# Fitting a minibinder to a mixed polar and hydrophobic surface

How can one small protein satisfy both charged and greasy surfaces? This site on 3-isopropylmalate dehydratase small subunit 2, from Methanopyrus kandleri, sets arginines, asparagines and a glutamate beside leucines and aromatic rings. A binder must cover the hydrophobic groups while replacing the water that polar groups lose on burial.

Target: MRWSGRAHVFGDDVDTDQIIPGRCLRRVSYDELGRYAMTGADPEFPEKVREGDVIVAGKNFGCGSSREQAVMALQQAGVACVVARSFARIFYRNAINRGLPTVEAEEDPTEVVEDGNRVTVDLDELVLRAGSEEVPLREPPEFALQAWREGGLLELVKKNPDKPPWRD

Starting binder, 89 residues: QLFGFSKKFIKLLAYFGFLDLAVELKEAGFSDEEIIDVFKWFLKNLEPSTYKKVKNLSAEEQVKFFESDPEVKEFLNSDDFDFYDFDDD

Computed backbone of the complex, before any changes:
């Protein structure tokens, strides 16, 4: 798996309210969440982001209240992948379920990648590339890789009706 | 009401990041029992030690089991539920 796009760089402790403001969850239909993605951290993000772009962040991305809509918002905005030093546990699980790749870097990628840089995330070589710079990536669990390849656990579950893995 | 689950079990699914998937499964025609089976398979792959303890438990028995964890108990008894609104759907 490999993704290339512009990097949008954020810091540590980007919480779910920064990813999708709580006020949007009651007033915005679920198919419009992408228009409000990251507006708690950068109000201009929906205007900047393009399909295939990458978020690069520090520690604990997706912390705070559990909001499954945070992943939906990032996907709808066209974010192909998030590379962070680490992820909050619940956000990481939500991303696996919905098929948003969430890749841990072995060192802080925000110290290497500048906002607006074109980057490549390469899970075969386990590197994040920005020009001549590389950041090593932690190998994701096989279950996460499987879910991401299928576009999330829902797509995986739908695709295998004759021999479902949960009935074994 | 989308599920026949208790509010606490719905919050438990949210705690594990499974609730949105559970809603999609229900809309795709899965029964409540099938959704519990998929949730256990999810735990088997991501929380295997937890799966071993709950694999034979009903939805409500799982709630009681997880309430022994103070972090989960606090989440299950929270009045702040920012996730899915189940009153009209």
């Amino acid at each position: 798996m490999r993704w290339s796009g512009r990097a949008h760089v954020f810091g540590d402790d980007v919480d779910t309210d920064q990813i999708i403001p709580g006020r949007c969850l009651r007033r915005v239909s679920y198919d419009e969440l992408g228009r409000y993605a990251m507006t708690g951290a950068d109000p201009e993000f929906p205007e900047k982001v393009r399909e295939g772009d990458v978020i690069v962040a520090g520690k604990n991305f997706g912390c705070g209240s559990s909001r499954e809509q945070a992943v939906m918002a990032l996907q709808q905005a066209g974010v192909a992948c998030v590379v962070a030093r680490s992820f909050a546990r619940i956000f990481y699980r939500n991303a696996i379920n919905r098929g948003l790749p969430t890749v841990e870097a072995e060192e802080d990628p925000t110290e290497v990648v500048e906002d607006g840089n074109r980057v490549t995330v390469d899970l075969d070589e386990l590197v994040l590339r920005a020009g001549s710079e590389e950041v090593p990536l932690r190998e994701p669990p096989e279950f996460a890789l499987q879910a991401w390849r299928e576009g999330g656990l829902l797509e995986l579950v739908k695709k295998n009706p004759d021999k479902p893995p949960w009935r074994d | 009401q989308l599920f026949g689950f208790s509010k606490k079990f719905i919050k438990l699914l949210a705690y594990f990041g499974f609730l949105d998937l559970a809603v999609e499964l229900k809309e795709a025609g899965f029964s409540d029992e099938e959704i519990i089976d998929v949730f256990k398979w999810f735990l088997k792959n991501l929380e295997p030690s937890t799966y071993k303890k709950v694999k034979n438990l009903s939805a409500e028995e799982q709630v009681k089991f997880f309430e022994s964890d103070p972090e989960v108990k606090e989440f299950l008894n929270s009045d702040d539920f920012d996730f899915y609104d189940f009153d009209d759907d």

Every structure and outcome here reflects a prediction model's view of the interface, not an experiment. Each mutant is made from, and compared with, the best design so far, called the template.

## The hydrophobic patch and its borders

The first mutant carries L21->V and D37->E. Binder L21 rests against target L153 and L154, while D37 only grazes target W166. Predicted binding is slightly stronger, and this becomes the template. V21 keeps both leucines and adds target N97, and E37 forms a salt bridge with target R167. Glutamate's extra reach may help, though either mutation could be responsible.

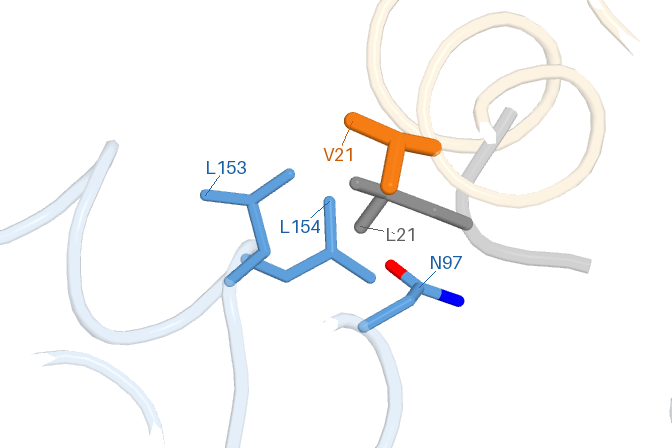
L21->V beside target N97, L153 and L154, with the old side chain gray, the new one orange and target residues blue. These views use one predicted model apiece and draw its polar contacts as dashes; the description keeps to bonds found in a majority of the models.

Next come A28->S and V38->I. Binder A28 has no stable partner, and V38 touches target W166. The modelled interface improves, so both mutations are kept. S28 hydrogen-bonds to target K158, and I38 spans target V157 and W166. The added polar bond, the added methyl group or both may contribute.

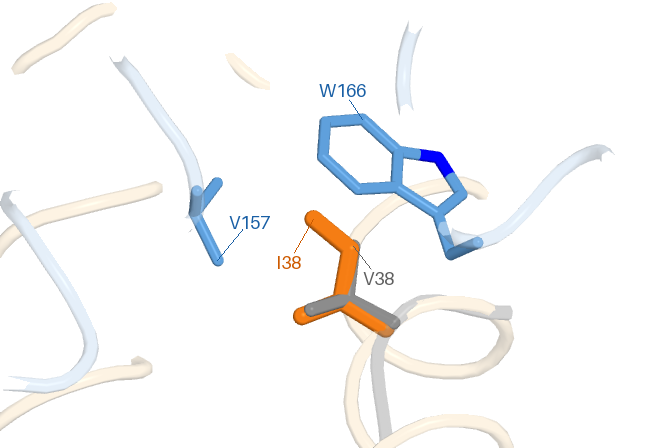
V38->I beside target V157 and W166.

N45->I alters a residue lying against target F143, while D82->S removes a salt bridge partner of target R67. The pair is predicted to impair binding and is dropped. I45 still meets F143, and S82 contacts target L25 and R26, hydrogen-bonding to the backbone of the former. These contacts may not repay the lost charge pair.

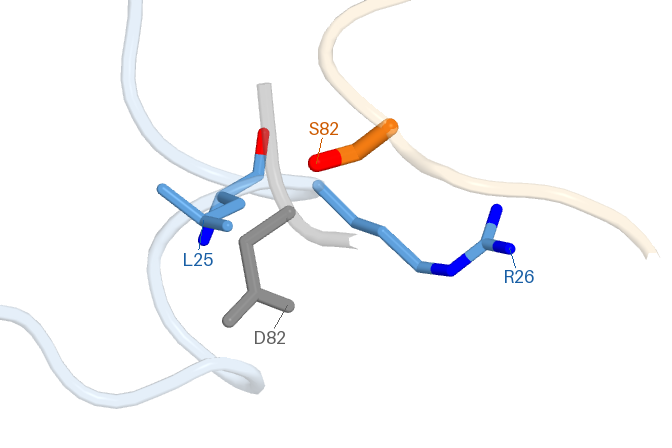
D82->S near target L25 and R26, with the old binder laid onto the new pose.

In the mutant with F18->M and L76->I, the original phenylalanine touches target L153 and the leucine has no lasting target contact. This is expected to be a stronger binder and becomes the template. M18 retains L153, and I76 gains no partner. Flexible methionine might fit more easily than a ring, but the contacts do not explain the gain.

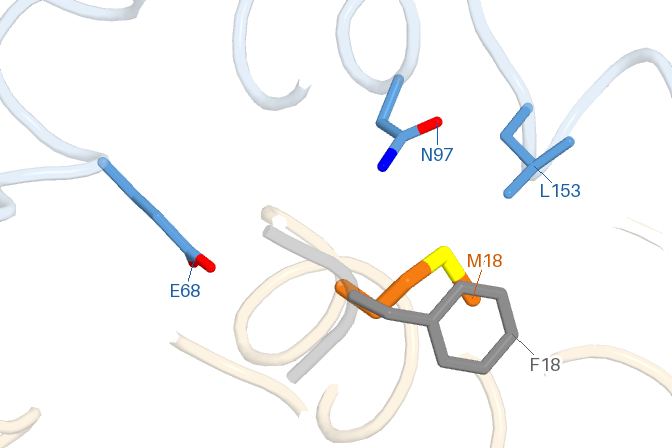
F18->M among target E68, N97 and L153.

N45->K changes the neighbor of target F143 again, now with Y84->F, where the tyrosine brushes target Y30 and E68. Predicted binding is about the same, and the template stays. K45 still touches F143, while F84 settles against target Y30 and M72. Extra hydrophobic contact does not guarantee a net benefit.

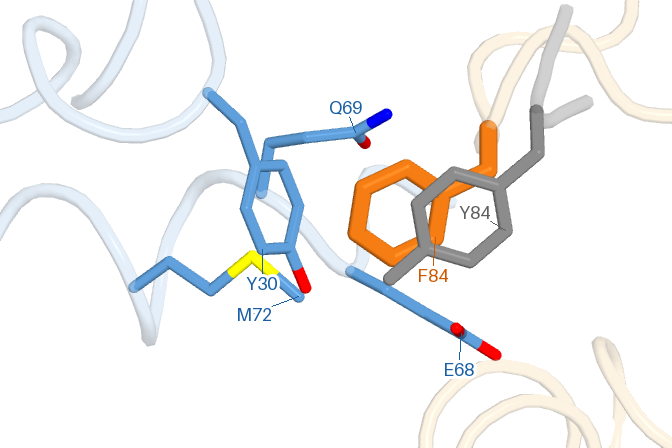
Y84->F near target Y30, E68, Q69 and M72.

## The polar region around the end of binder helix 1

Y15->K and Y84->D replace two rings with charges. Binder Y15 leans on target I90 and makes a backbone hydrogen bond to target R93, while Y84 makes only glancing contact. The modelled interface deteriorates, and neither mutation is kept. K15 preserves both contacts and D84 has no steady partner, but binder L19 and D20 lose their backbone bonds to target E68. Either charge could be disturbing how the binder sits.

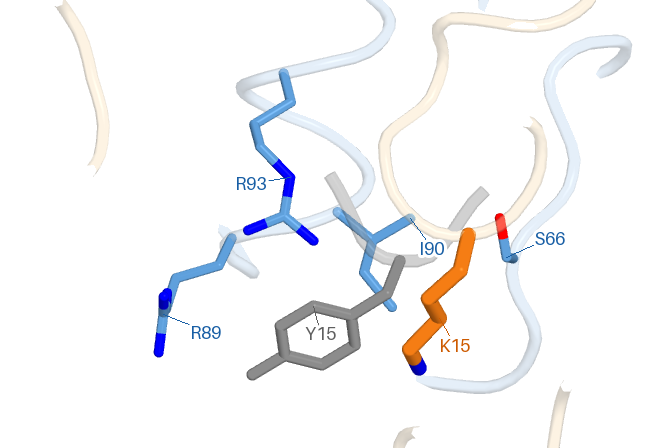
Y15->K among target S66, R89, I90 and R93.

Consider F16->D with E34->W. Binder F16 lies against target R93, and E34 touches target W166 and pairs with R167. Predicted binding is far weaker, so the template stands. D16 forms salt bridges with target R89 and R93, and W34 spreads over target V157 and the loop from P161 to W166. However, the binder shifts, parting its Y15 from target I90 and its M18 from target L153. The new contacts seem to cost more useful ones.

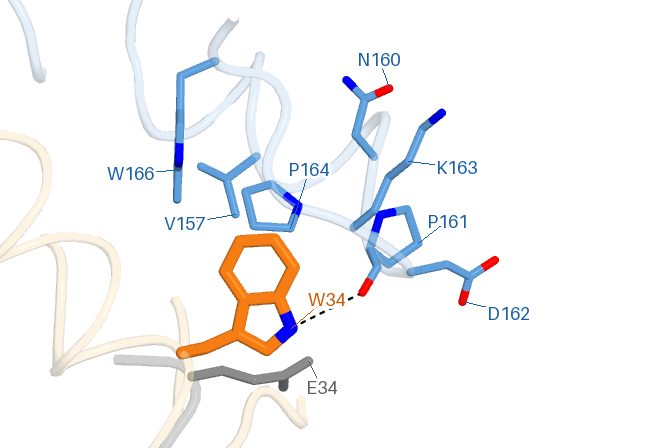
E34->W near target V157, P161, K163, P164 and W166, with the old binder laid onto the new pose.

A14->N and F16->E replace an alanine that skims target S66, E68 and I90, and the same ring over target R93. This mutant is expected to be a much weaker binder and is set aside. E16 pairs with target R89 and R93, N14 only brushes S66, and binder Y15 again loses I90. Both acids at position 16 accompany large losses, suggesting that a ring against arginine is worth more here than a salt bridge, although neither is tested alone.

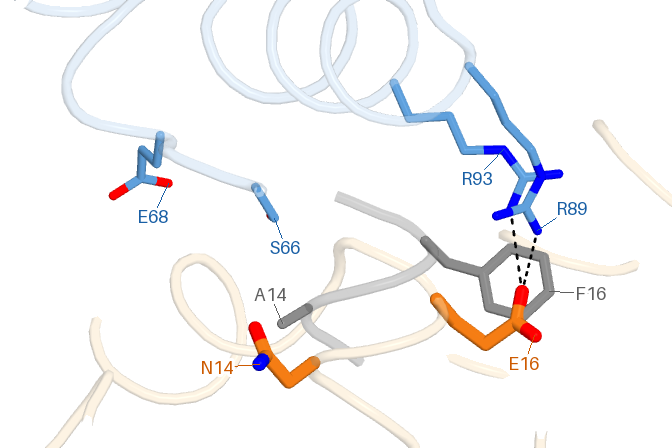
F16->E and A14->N near target S66, E68, R89 and R93.

D20->K comes with F75->S. Binder D20 pairs with target R98 and bonds through its backbone to target E68, despite their like charges, while F75 touches target S66 and I90. The modelled interface is about as good as before, and the template is retained. K20 makes only faint contact and S75 has no steady partner. Relief of repulsion may offset those losses.

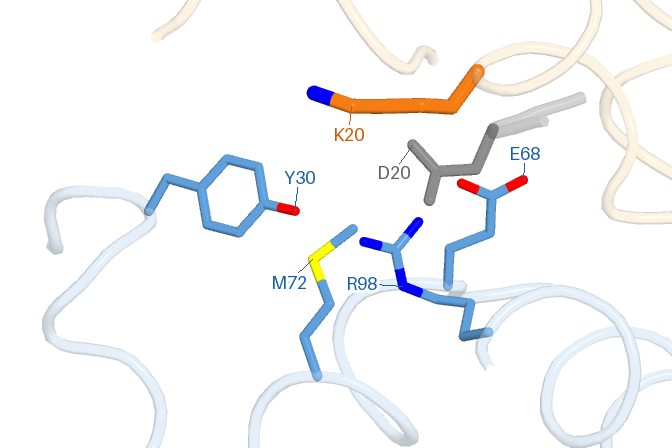
D20->K near target Y30, E68, M72 and R98.

G17->L and M18->S alter neighbors: a loop glycine whose backbone bonds to target N97, and the methionine against target L153. The modelled interface deteriorates sharply, and both are discarded. L17 keeps its backbone bond, and S18 touches N97 and hydrogen-bonds to target E68, but the binder moves and its D20 loses target R98. The turn may need glycine's conformational freedom, position 18 may need a hydrophobic side chain, or both.

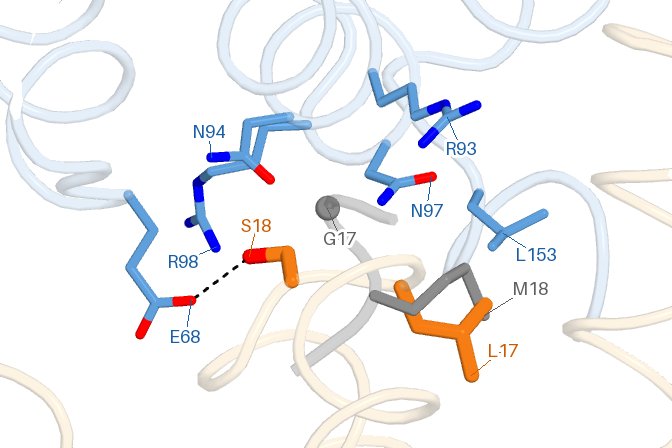
G17->L and M18->S among target E68, R93, N94, N97, R98 and L153.

## Binder helix 2 and the flanking helices

E24->G removes a side chain that pairs with target R98 and touches L154, while F75->Y adds a hydroxyl to the ring beside target S66 and I90. Together they are predicted to improve binding and enter the template. G24 scarcely reaches L154, and Y75 hydrogen-bonds to the backbone of S66. Binder A14, F16 and G17 gain backbone bonds to target S66, N97 and N94, respectively, suggesting that this stretch now sits more snugly.

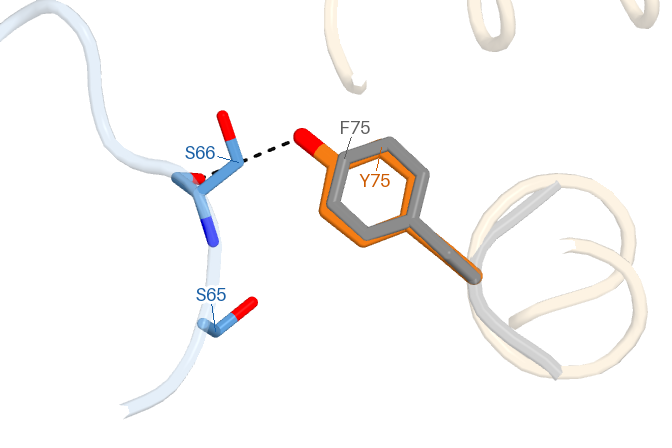
F75->Y beside target S65 and S66, with the old binder laid onto the new pose.

D20->P replaces the aspartate now contacting target E68, M72 and R98, and N77->S changes a residue without a stable target partner. Predicted binding hardly changes, and neither is adopted. P20 only grazes E68 and R98, and S77 remains unengaged. A new salt bridge from binder K44 to target D168 may compensate.

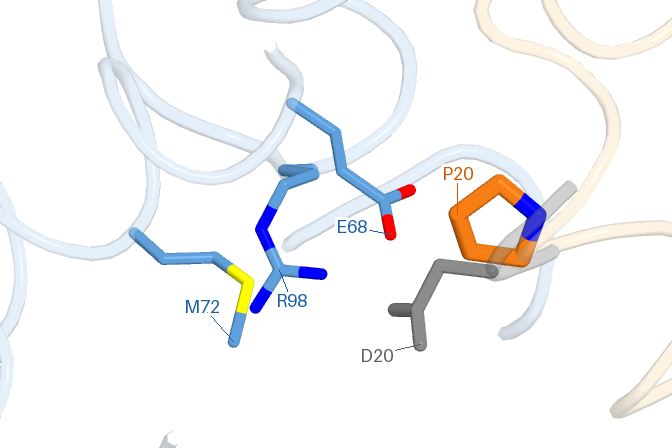
D20->P near target E68, M72 and R98.

V21->L restores leucine against target L153 and L154, alongside F83->L at a position currently lacking steady contact. The result is expected to be a weaker binder and is not kept. L21 touches the same leucines, and L83 reaches target Y30, E68, Q69 and M72. Yet binder M18 loses target L153 and binder L25 loses target V157. Crowding at position 21 would fit both this result and the earlier slight gain with valine.

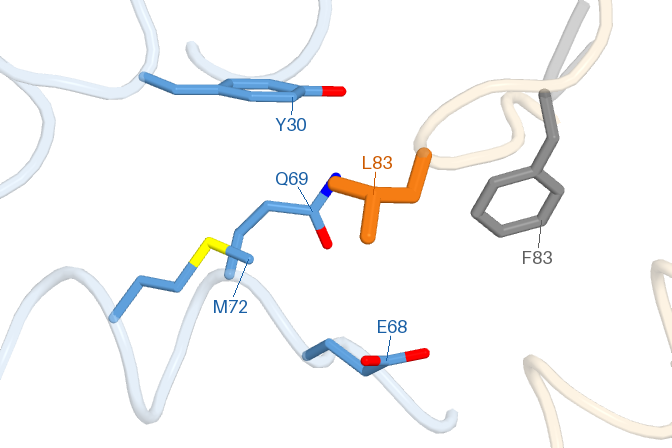
F83->L near target Y30, E68, Q69 and M72, with the old binder laid onto the new pose.

S28->A and I38->V reverse an earlier pair. Binder S28 now only brushes target K158, while I38 touches target V157 and W166. Predicted binding is essentially unchanged, so the template keeps S28 and I38. A28 has no stable partner, and V38 reaches both V157 and W166. The pair's earlier advantage apparently depends on its surroundings.

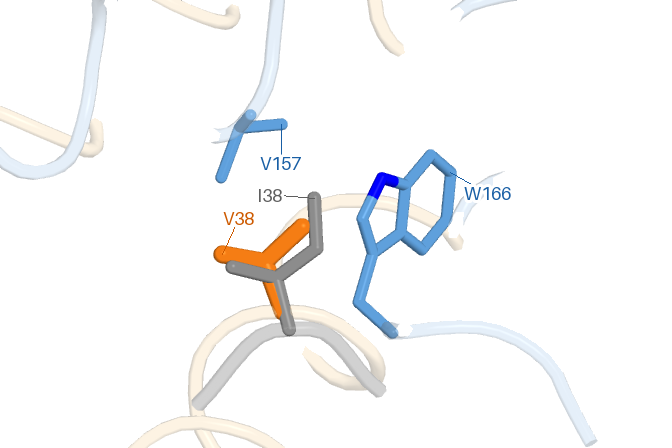
I38->V beside target V157 and W166.

Y15->F trims the residue contacting target S66 and I90, and D20->S removes the charge between target E68 and R98. The modelled interface neither improves nor deteriorates appreciably, leaving the template in place. F15 keeps both contacts, and S20 hydrogen-bonds to E68 and R98. The tyrosine hydroxyl and the aspartate charge both appear dispensable.

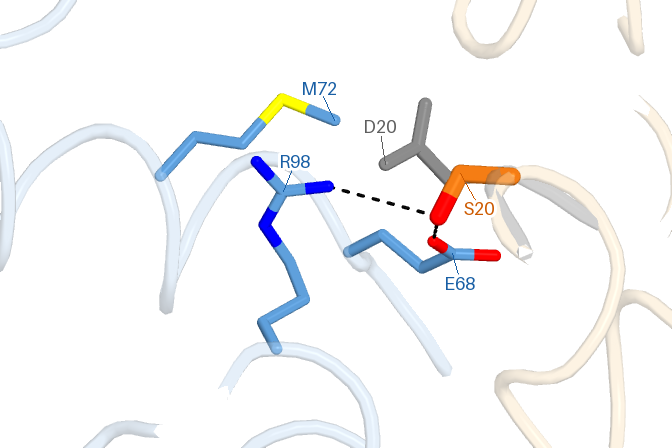
D20->S near target E68, M72 and R98.

G24->E returns glutamate to a position just within reach of target L154, and N45->K puts lysine beside target F143. These mutations are predicted to impair binding and are dropped. E24 regains L154 and its salt bridge with target R98, and K45 keeps F143, but binder A14 and F16 lose their backbone bonds to target S66 and N97. Since K45 also appears in a neutral mutant, position 24 is the likelier cause.

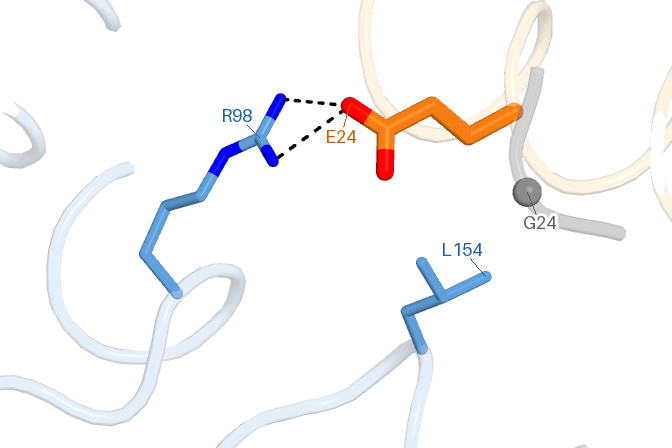
G24->E beside target R98 and L154.

## The whole interface

The best design carries L21->V, D37->E, A28->S, V38->I, F18->M, L76->I, E24->G and F75->Y. Its interface is confidently modelled, and its predicted binding is far stronger than that of the starting binder.

Final binder: QLFGFSKKFIKLLAYFGMLDVAVGLKESGFSDEEIIEIFKWFLKNLEPSTYKKVKNLSAEEQVKFFESDPEVKEYINSDDFDFYDFDDD

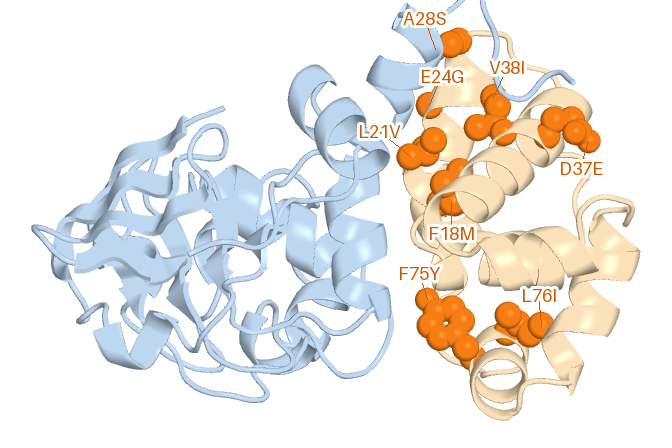
The final complex, with the target pale blue, the binder pale orange and side chains that differ from the start as orange spheres.

Because the mutations come in pairs, preferences at single positions remain inferences. The predictions favor hydrophobic cover for target F143, L153, L154, V157 and W166. Binder W41, never varied, spans much of this patch, supported by M18, V21, L25, F30, I38, F42 and L46. Methionine appears to suit position 18 and valine position 21, while 38 accepts isoleucine or valine.

On the polar side, the predictions favor aromatic rings at binder positions 15 and 16, glycine at 17 and 24, and tyrosine at 75. With these in place, the binder backbone from 14 to 20 bonds to target S66, E68, N94 and N97. Position 20 tolerates varied side chains. Binder E47 pairs with target R89 and R93, and binder E34 with target R167.

The predictions disfavor acids at binder position 16, charges replacing the rings at 15 and 84 together, and bulk at 17 combined with a small polar residue at 18. On this target, a new salt bridge or extra contact at the rim appears to be a poor trade for disturbing the central packing and backbone hydrogen bonds.